The target was a RelE/ParE family toxin of a type II toxin-antitoxin system, from unclassified Elusimicrobiota, and the sequence may be just one domain of the protein.

Target sequence: MWAIEYVHEAVKQLKSLPASDRRKVITKLEKTAETENPTLFPHVNFLAGKLKGFYRLRVSNIRVIFQMEHGSRTITVFTVLHRKNAYRKK

Starting antibody Fv: VH: EVKLEESGGGLVQPGGSMKLSCVASGISIDFYRMSWVRQSPEKGLEWVAEIRSEVYNYATHYAASVKGRFTISRDDSKSSVYLQMNNLRPEDTGIYYCTTRTGSFSHPIYWGQGTSLTVSS VL: DIVLTQSPASLAVSLGQRATISCRASESLLYKGVNLLNWFQQRPGQPPKLLIYAASNLASGVPARFSGSGSGTDFSLNIHPMEEDDTAMYFCQQNYKLPWTFGGGTKLEIK

The site spanned the target's N-terminal residues and first strand (M1 to Y6), helical surfaces from V11 to E34, the loop that follows, and a patch around S72 and R73. Numbering runs sequentially along each chain and follows no antibody scheme. All structures here were modeled, so every effect on binding is a prediction and not a measurement.

## Mutant 1: heavy-chain 31 and 55

This mutant combined heavy-chain F to N at position 31 with V to D at position 55. F31, in CDR-H1, had nestled among target Y6, V11, L14, R22 and I26, while V55, in CDR-H2, lay against target R23 and I26.

Predicted binding fell far below that of the starting design, which remained the working design. The mutant could not be placed on the target with confidence. Polar groups probably suited this largely greasy surface poorly, though neither swap could be blamed individually.

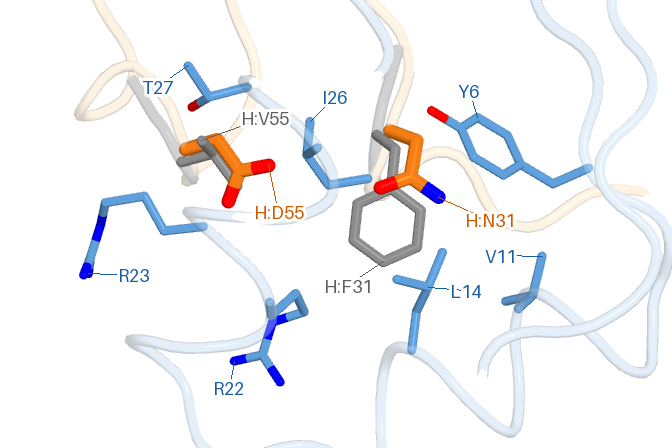
Heavy-chain F to N at 31 and V to D at 55, laid onto the earlier pose, with old side chains gray, new ones orange and target residues, including Y6, L14, R23 and I26, blue. The close-ups each come from a single predicted structure, whose polar contacts are dashed; the text goes by what most predictions agree on, which may be fewer bonds.

## Mutant 2: heavy-chain 33

Heavy-chain R to Y at position 33 replaced a CDR-H1 arginine that had no steady contact with the target.

The binder ended up with about the same predicted binding, and the swap was not kept. The tyrosine hydrogen-bonded to target E30, but that bond apparently added little here.

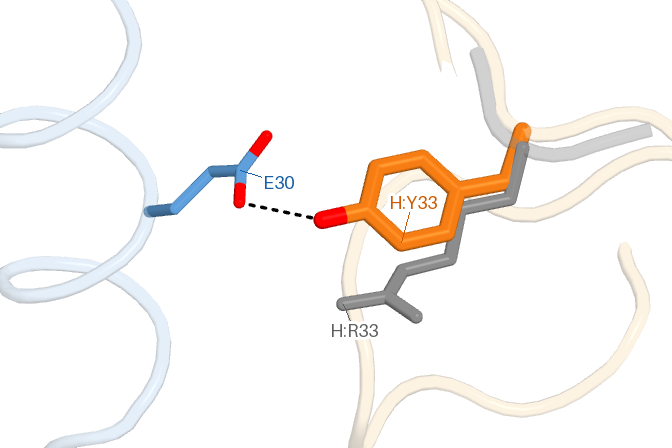
Heavy-chain R to Y at 33, with target E30.

## Mutant 3: light-chain 33

Light-chain G to K at position 33 added a side chain where CDR-L1 only grazed target E36.

The binding outlook was likely neutral, so glycine stayed. The lysine also just grazed E36, without pairing with its charge. Elsewhere, heavy-chain R33 formed a salt bridge with target E30, to no evident benefit.

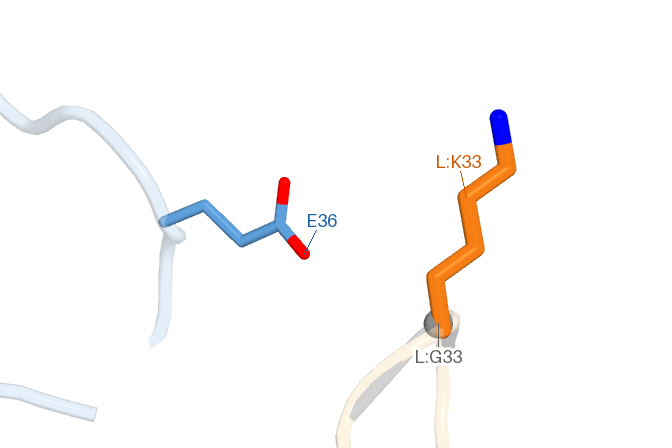
Light-chain G to K at 33 near target E36, with the old binder laid onto the new pose.

## Mutant 4: light-chain 58

Light-chain L to I at position 58 altered a CDR-L2 residue in marginal contact with target G71.

Predicted binding was flat against the working design, which kept its leucine. Isoleucine was just as peripheral, as might be expected of a conservative swap at the rim.

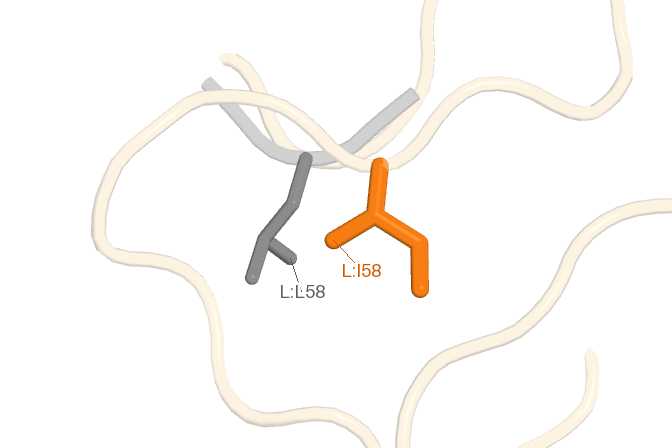
Light-chain L to I at 58, with no target residue close enough to be drawn.

## Mutant 5: heavy-chain 56

Heavy-chain Y to V at position 56 removed a CDR-H2 tyrosine that both rested against target E30 and hydrogen-bonded to it.

The binder came out far worse in predicted binding, and the swap was dropped. No reliable pose emerged. Valine is short and has no hydroxyl, so it presumably could not reproduce the tyrosine's hold on E30.

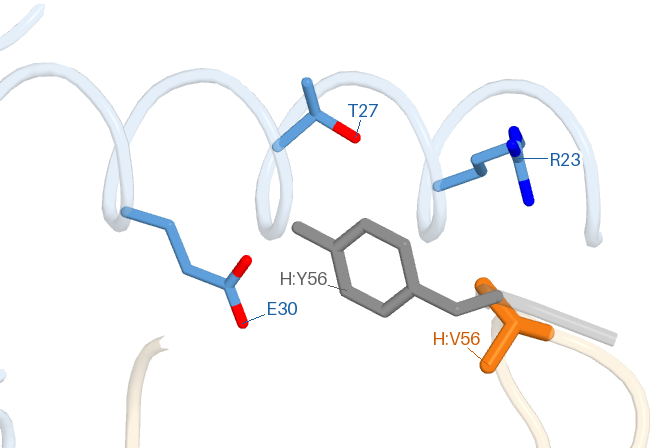
Heavy-chain Y to V at 56, with target R23, T27 and E30.

## Mutant 6: heavy-chain 32

Heavy-chain Y to M at position 32 replaced a CDR-H1 ring that lay against target Y6.

The outlook for binding was likely unchanged, and tyrosine stayed. Methionine only brushed target I4 and E5. Heavy-chain I109 gained contact with target A3, while light-chain Y53 lost its hydrogen bond to the target S72 backbone, so small gains and losses may have canceled.

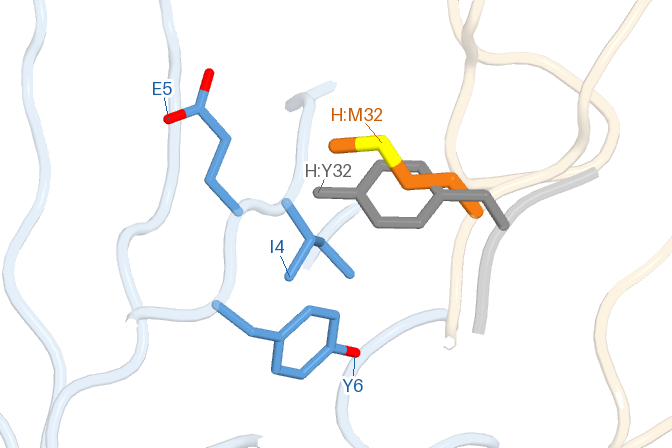
Heavy-chain Y to M at 32, with target I4, E5 and Y6.

## Mutant 7: heavy-chain 30

Heavy-chain D to E at position 30 lengthened a CDR-H1 residue that sat against target K15 and formed a salt bridge with it.

Computed binding dropped steeply relative to the working design, so aspartate stayed. The model found no trustworthy pose. Since the charge was preserved, the extra methylene may have upset the salt bridge's geometry or the loop's shape.

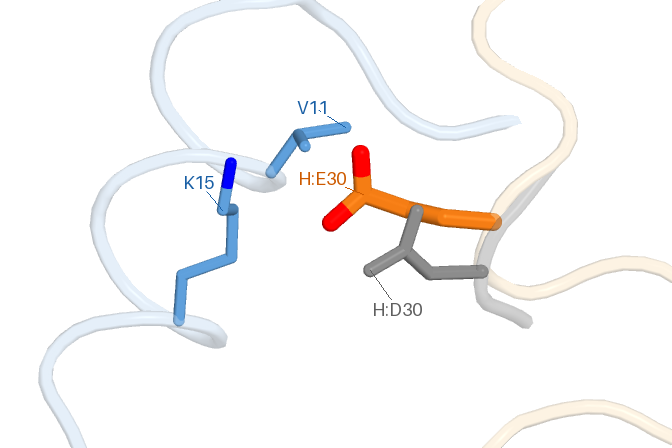
Heavy-chain D to E at 30, with target V11 and K15.

## Mutant 8: heavy-chain 56

Heavy-chain Y to F at position 56 kept the ring that rested on target E30 but removed the hydroxyl available to bond with it.

The binder was predicted to bind far worse, and the swap was discarded. Its placement was again uncertain. Together with the valine result, this suggested that the hydrogen bond to E30 mattered and that a ring alone was insufficient.

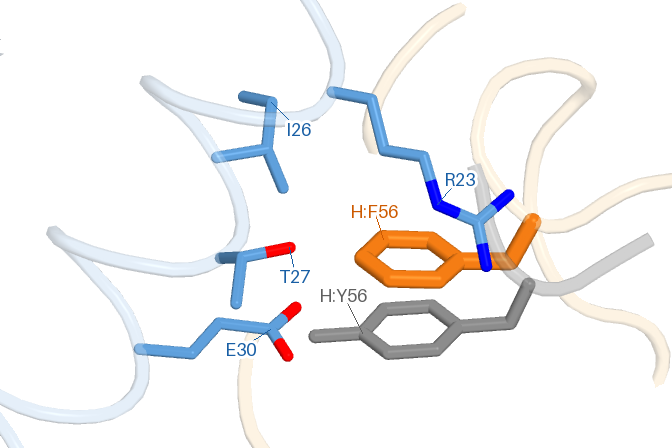
Heavy-chain Y to F at 56, with target R23, I26, T27 and E30.

## Mutant 9: heavy-chain 32

Heavy-chain Y to S at position 32 put a small polar residue in place of the ring touching target Y6.

The binding forecast was neutral, and the working design stood. Serine made no steady target contact. With methionine also tolerated, the contact with Y6 seemed to contribute little.

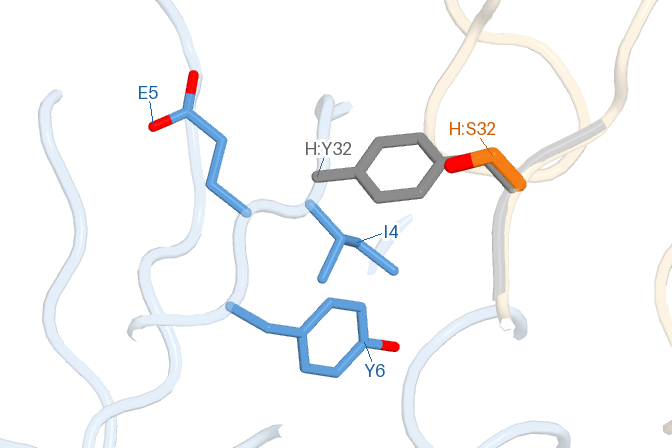
Heavy-chain Y to S at 32, with target I4, E5 and Y6.

## Mutant 10: heavy-chain 55

Heavy-chain V to K at position 55 introduced a long, charged side chain where valine had fitted against target R23 and I26.

Predicted binding was sharply down, and valine stayed. The complex could not be modeled confidently. Lysine probably sat badly beside both the nonpolar I26 and the positive R23. Aspartate had also fared poorly here, albeit alongside another swap, which was consistent with a need for a compact nonpolar residue.

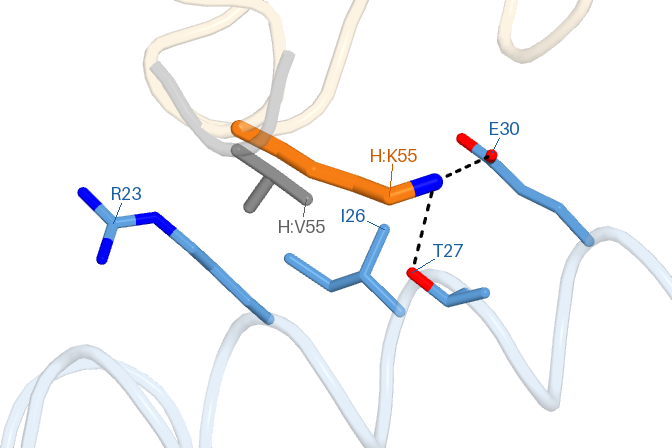
Heavy-chain V to K at 55, with target R23, I26, T27 and E30.

## Mutant 11: heavy-chain 102

Heavy-chain T to S at position 102 trimmed a methyl group from a CDR-H3 residue that touched target I4 and hydrogen-bonded to its backbone.

The binder ended up with better predicted binding, and this mutant became the working design. Serine kept both interactions, and heavy-chain R33 gained a salt bridge with target E30. That bridge had appeared in mutant 3 without benefit, so the contacts did not fully explain the gain. The smaller residue may have fitted more easily against the strand.

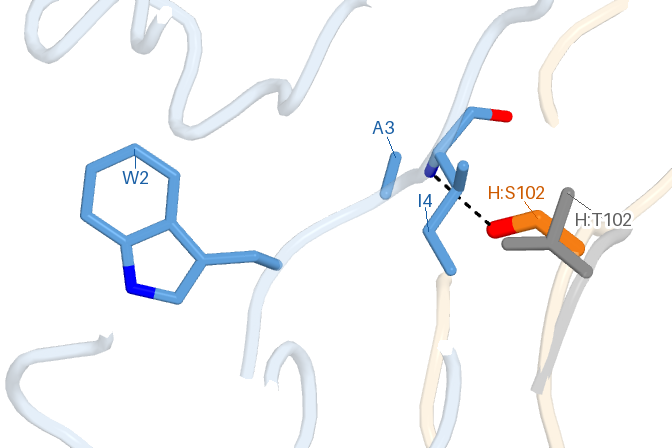
Heavy-chain T to S at 102, with target W2, A3 and I4.

## Mutant 12: heavy-chain 102

Heavy-chain S to N at position 102 exchanged the new serine, bonded to the target I4 backbone, for a larger amide.

The binding outlook was likely negative, so serine stayed. Asparagine touched target A3 and I4 but lost the hydrogen bond. Across the three residues tried, a small hydroxyl side chain seemed best suited to this strand edge.

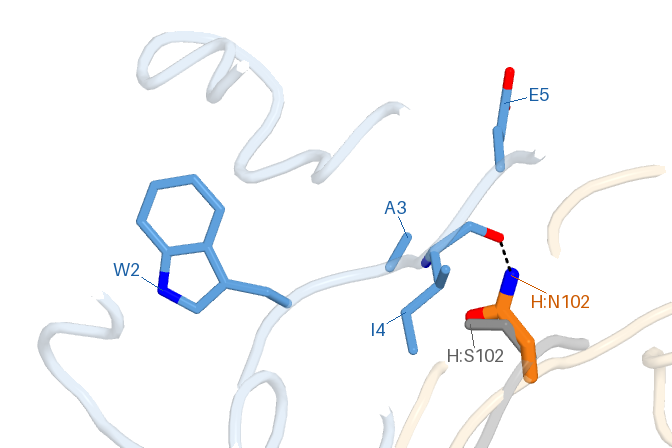
Heavy-chain S to N at 102, with target W2, A3, I4 and E5.

## Mutant 13: light-chain 34 and 36

This mutant paired light-chain V to F at position 34 with L to Y at position 36, both in CDR-L1. V34 had only skimmed target M1, whereas L36 lay against it.

Modeled binding was down against the working design, and neither swap was kept. F34 reached target M1, T35 and E36, and Y36 still touched M1, but light-chain Y31 lost its contact with M1. The added rings may have crowded that neighbor out, though their effects could not be separated.

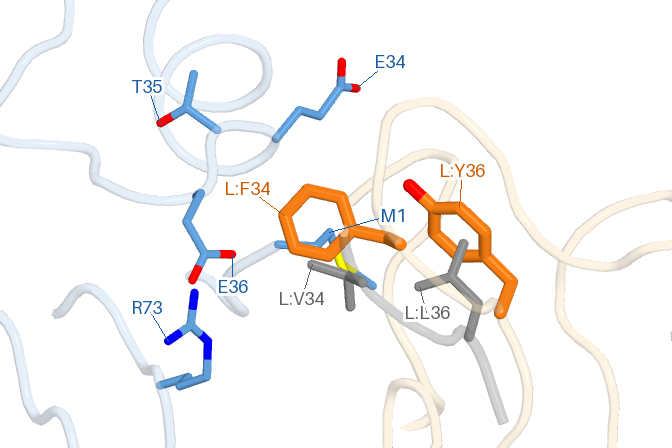
Light-chain V to F at 34 and L to Y at 36, with target M1, T35 and E36.

## Mutant 14: heavy-chain 107

Heavy-chain H to R at position 107 changed a CDR-H3 residue that made only glancing contact with target A3.

The binder was predicted to bind better, and the swap joined the working design. Arginine hydrogen-bonded to the backbone of target S72. Its length and hydrogen-bond donors probably let it reach a group that histidine could not.

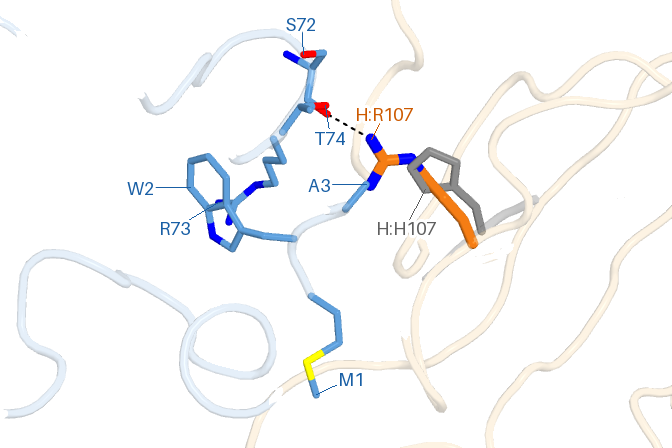
Heavy-chain H to R at 107, with target A3, S72, R73 and T74.

## Mutant 15: light-chain 32

Light-chain K to E at position 32 reversed the charge of a CDR-L1 residue that, in the working design, lightly touched target E34.

The forecast for binding was unfavorable, and lysine stayed. Glutamate had no steady contact with the target, plausibly because the acidic E34 repelled it.

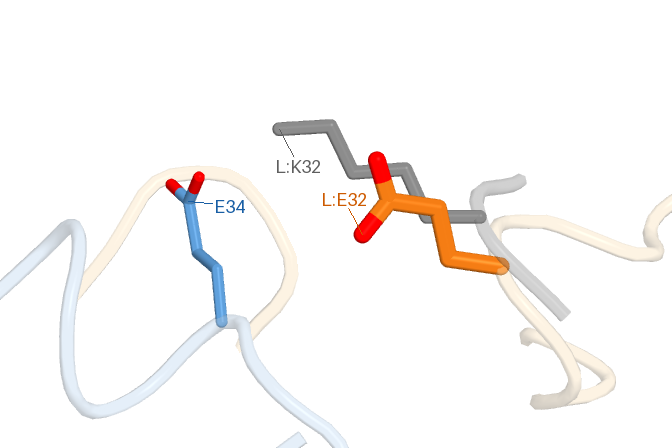
Light-chain K to E at 32, with target E34.

## Mutant 16: heavy-chain 104

Heavy-chain S to E at position 104 placed an acid at a CDR-H3 position with no steady target contact.

Predicted binding rose over the working design, and the swap was carried forward. The glutamate lay near target E34, a like-charge pairing that would ordinarily be unfavorable, so the contacts did not explain the improvement.

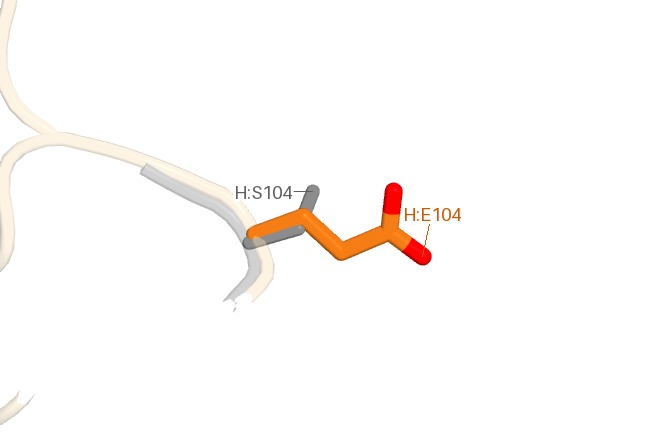
Heavy-chain S to E at 104, with no target residue close enough to be drawn.

## Mutant 17: heavy-chain 33 and light-chain 34

This mutant combined heavy-chain R to Y at position 33 with light-chain V to Q at position 34. By this stage R33 formed a salt bridge with target E30, and V34 rested on target M1.

The binder ended up with stronger predicted binding, and both swaps entered the working design. Y33 lay against E30 and hydrogen-bonded to it. Q34 touched target M1 and E36 and hydrogen-bonded to the backbones of target M1 and E34, a role well suited to a flexible amide. The tyrosine had been neutral alone, but in an earlier background, so the gain could not be assigned to either swap.

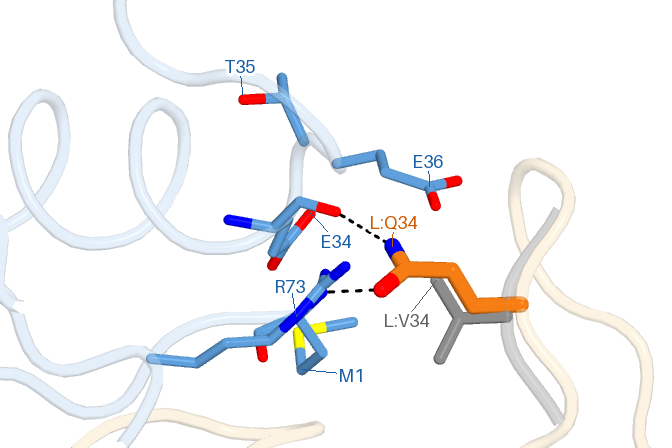
Light-chain V to Q at 34, with target M1, E34, T35 and E36.

## Mutant 18: heavy-chain 56 and 105

Heavy-chain Y to N at position 56 came together with F to M at position 105. Y56 had lain against target T27 and E30, hydrogen-bonding to the latter, and F105, in CDR-H3, had rested on target M1.

The binding outlook was strongly negative, and both swaps were dropped. N56 scarcely reached E30, while M105 still touched M1. Light-chain L36 gained contact with M1, and light-chain K32 no longer sat near the like-charged target K31. Given the other results at position 56, losing the tyrosine was the likelier cause, although this pair did not isolate it.

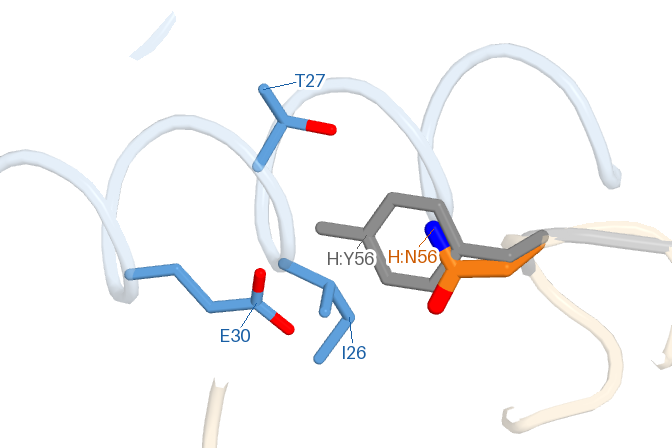
Heavy-chain Y to N at 56, with target I26, T27 and E30.

## The final design and the target's preferences

Mutant 17 was the best design overall, with a confidently modeled interface and far better predicted binding than the start. It carried heavy-chain R to Y at 33, T to S at 102, S to E at 104 and H to R at 107, plus light-chain V to Q at 34.

Final Fv: VH: EVKLEESGGGLVQPGGSMKLSCVASGISIDFYYMSWVRQSPEKGLEWVAEIRSEVYNYATHYAASVKGRFTISRDDSKSSVYLQMNNLRPEDTGIYYCTTRSGEFSRPIYWGQGTSLTVSS VL: DIVLTQSPASLAVSLGQRATISCRASESLLYKGQNLLNWFQQRPGQPPKLLIYAASNLASGVPARFSGSGSGTDFSLNIHPMEEDDTAMYFCQQNYKLPWTFGGGTKLEIK

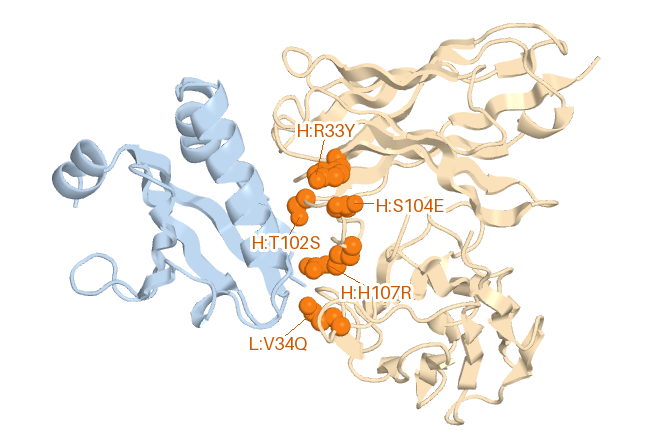
The whole final complex, with the target pale blue, the binder pale orange and side chains that differ from the start as orange spheres.

On the target's helices, the predictions favored keeping the original heavy-chain anchors: a short acid at 30 for target K15, a compact nonpolar residue at 55 against target R23 and I26, and tyrosine at 56 for target E30. Heavy-chain F31 filled the patch around target Y6, V11, L14 and I26 and looked important, though it was never changed alone. Heavy-chain E54, paired with target R22, went untested.

Elsewhere, the predictions favored hydrogen bonds to the target's backbone, from a small heavy-chain serine at 102 to I4 and a long heavy-chain arginine at 107 to S72. Light-chain glutamine at 34, bonded to target M1 and E34, and heavy-chain tyrosine at 33, bonded to target E30, were favored as a pair. Light-chain K32 suited target E34, forming a salt bridge in the final model, while heavy-chain E104 helped for no visible reason. Heavy-chain 32 and light-chain 33 and 58 tolerated the swaps tried.

The changes to avoid, according to the predictions, were lengthening heavy-chain D30, putting a charge at heavy-chain 55, losing the tyrosine hydroxyl at heavy-chain 56, enlarging heavy-chain S102, making light-chain 32 acidic, and placing rings at both light-chain 34 and 36 around target M1.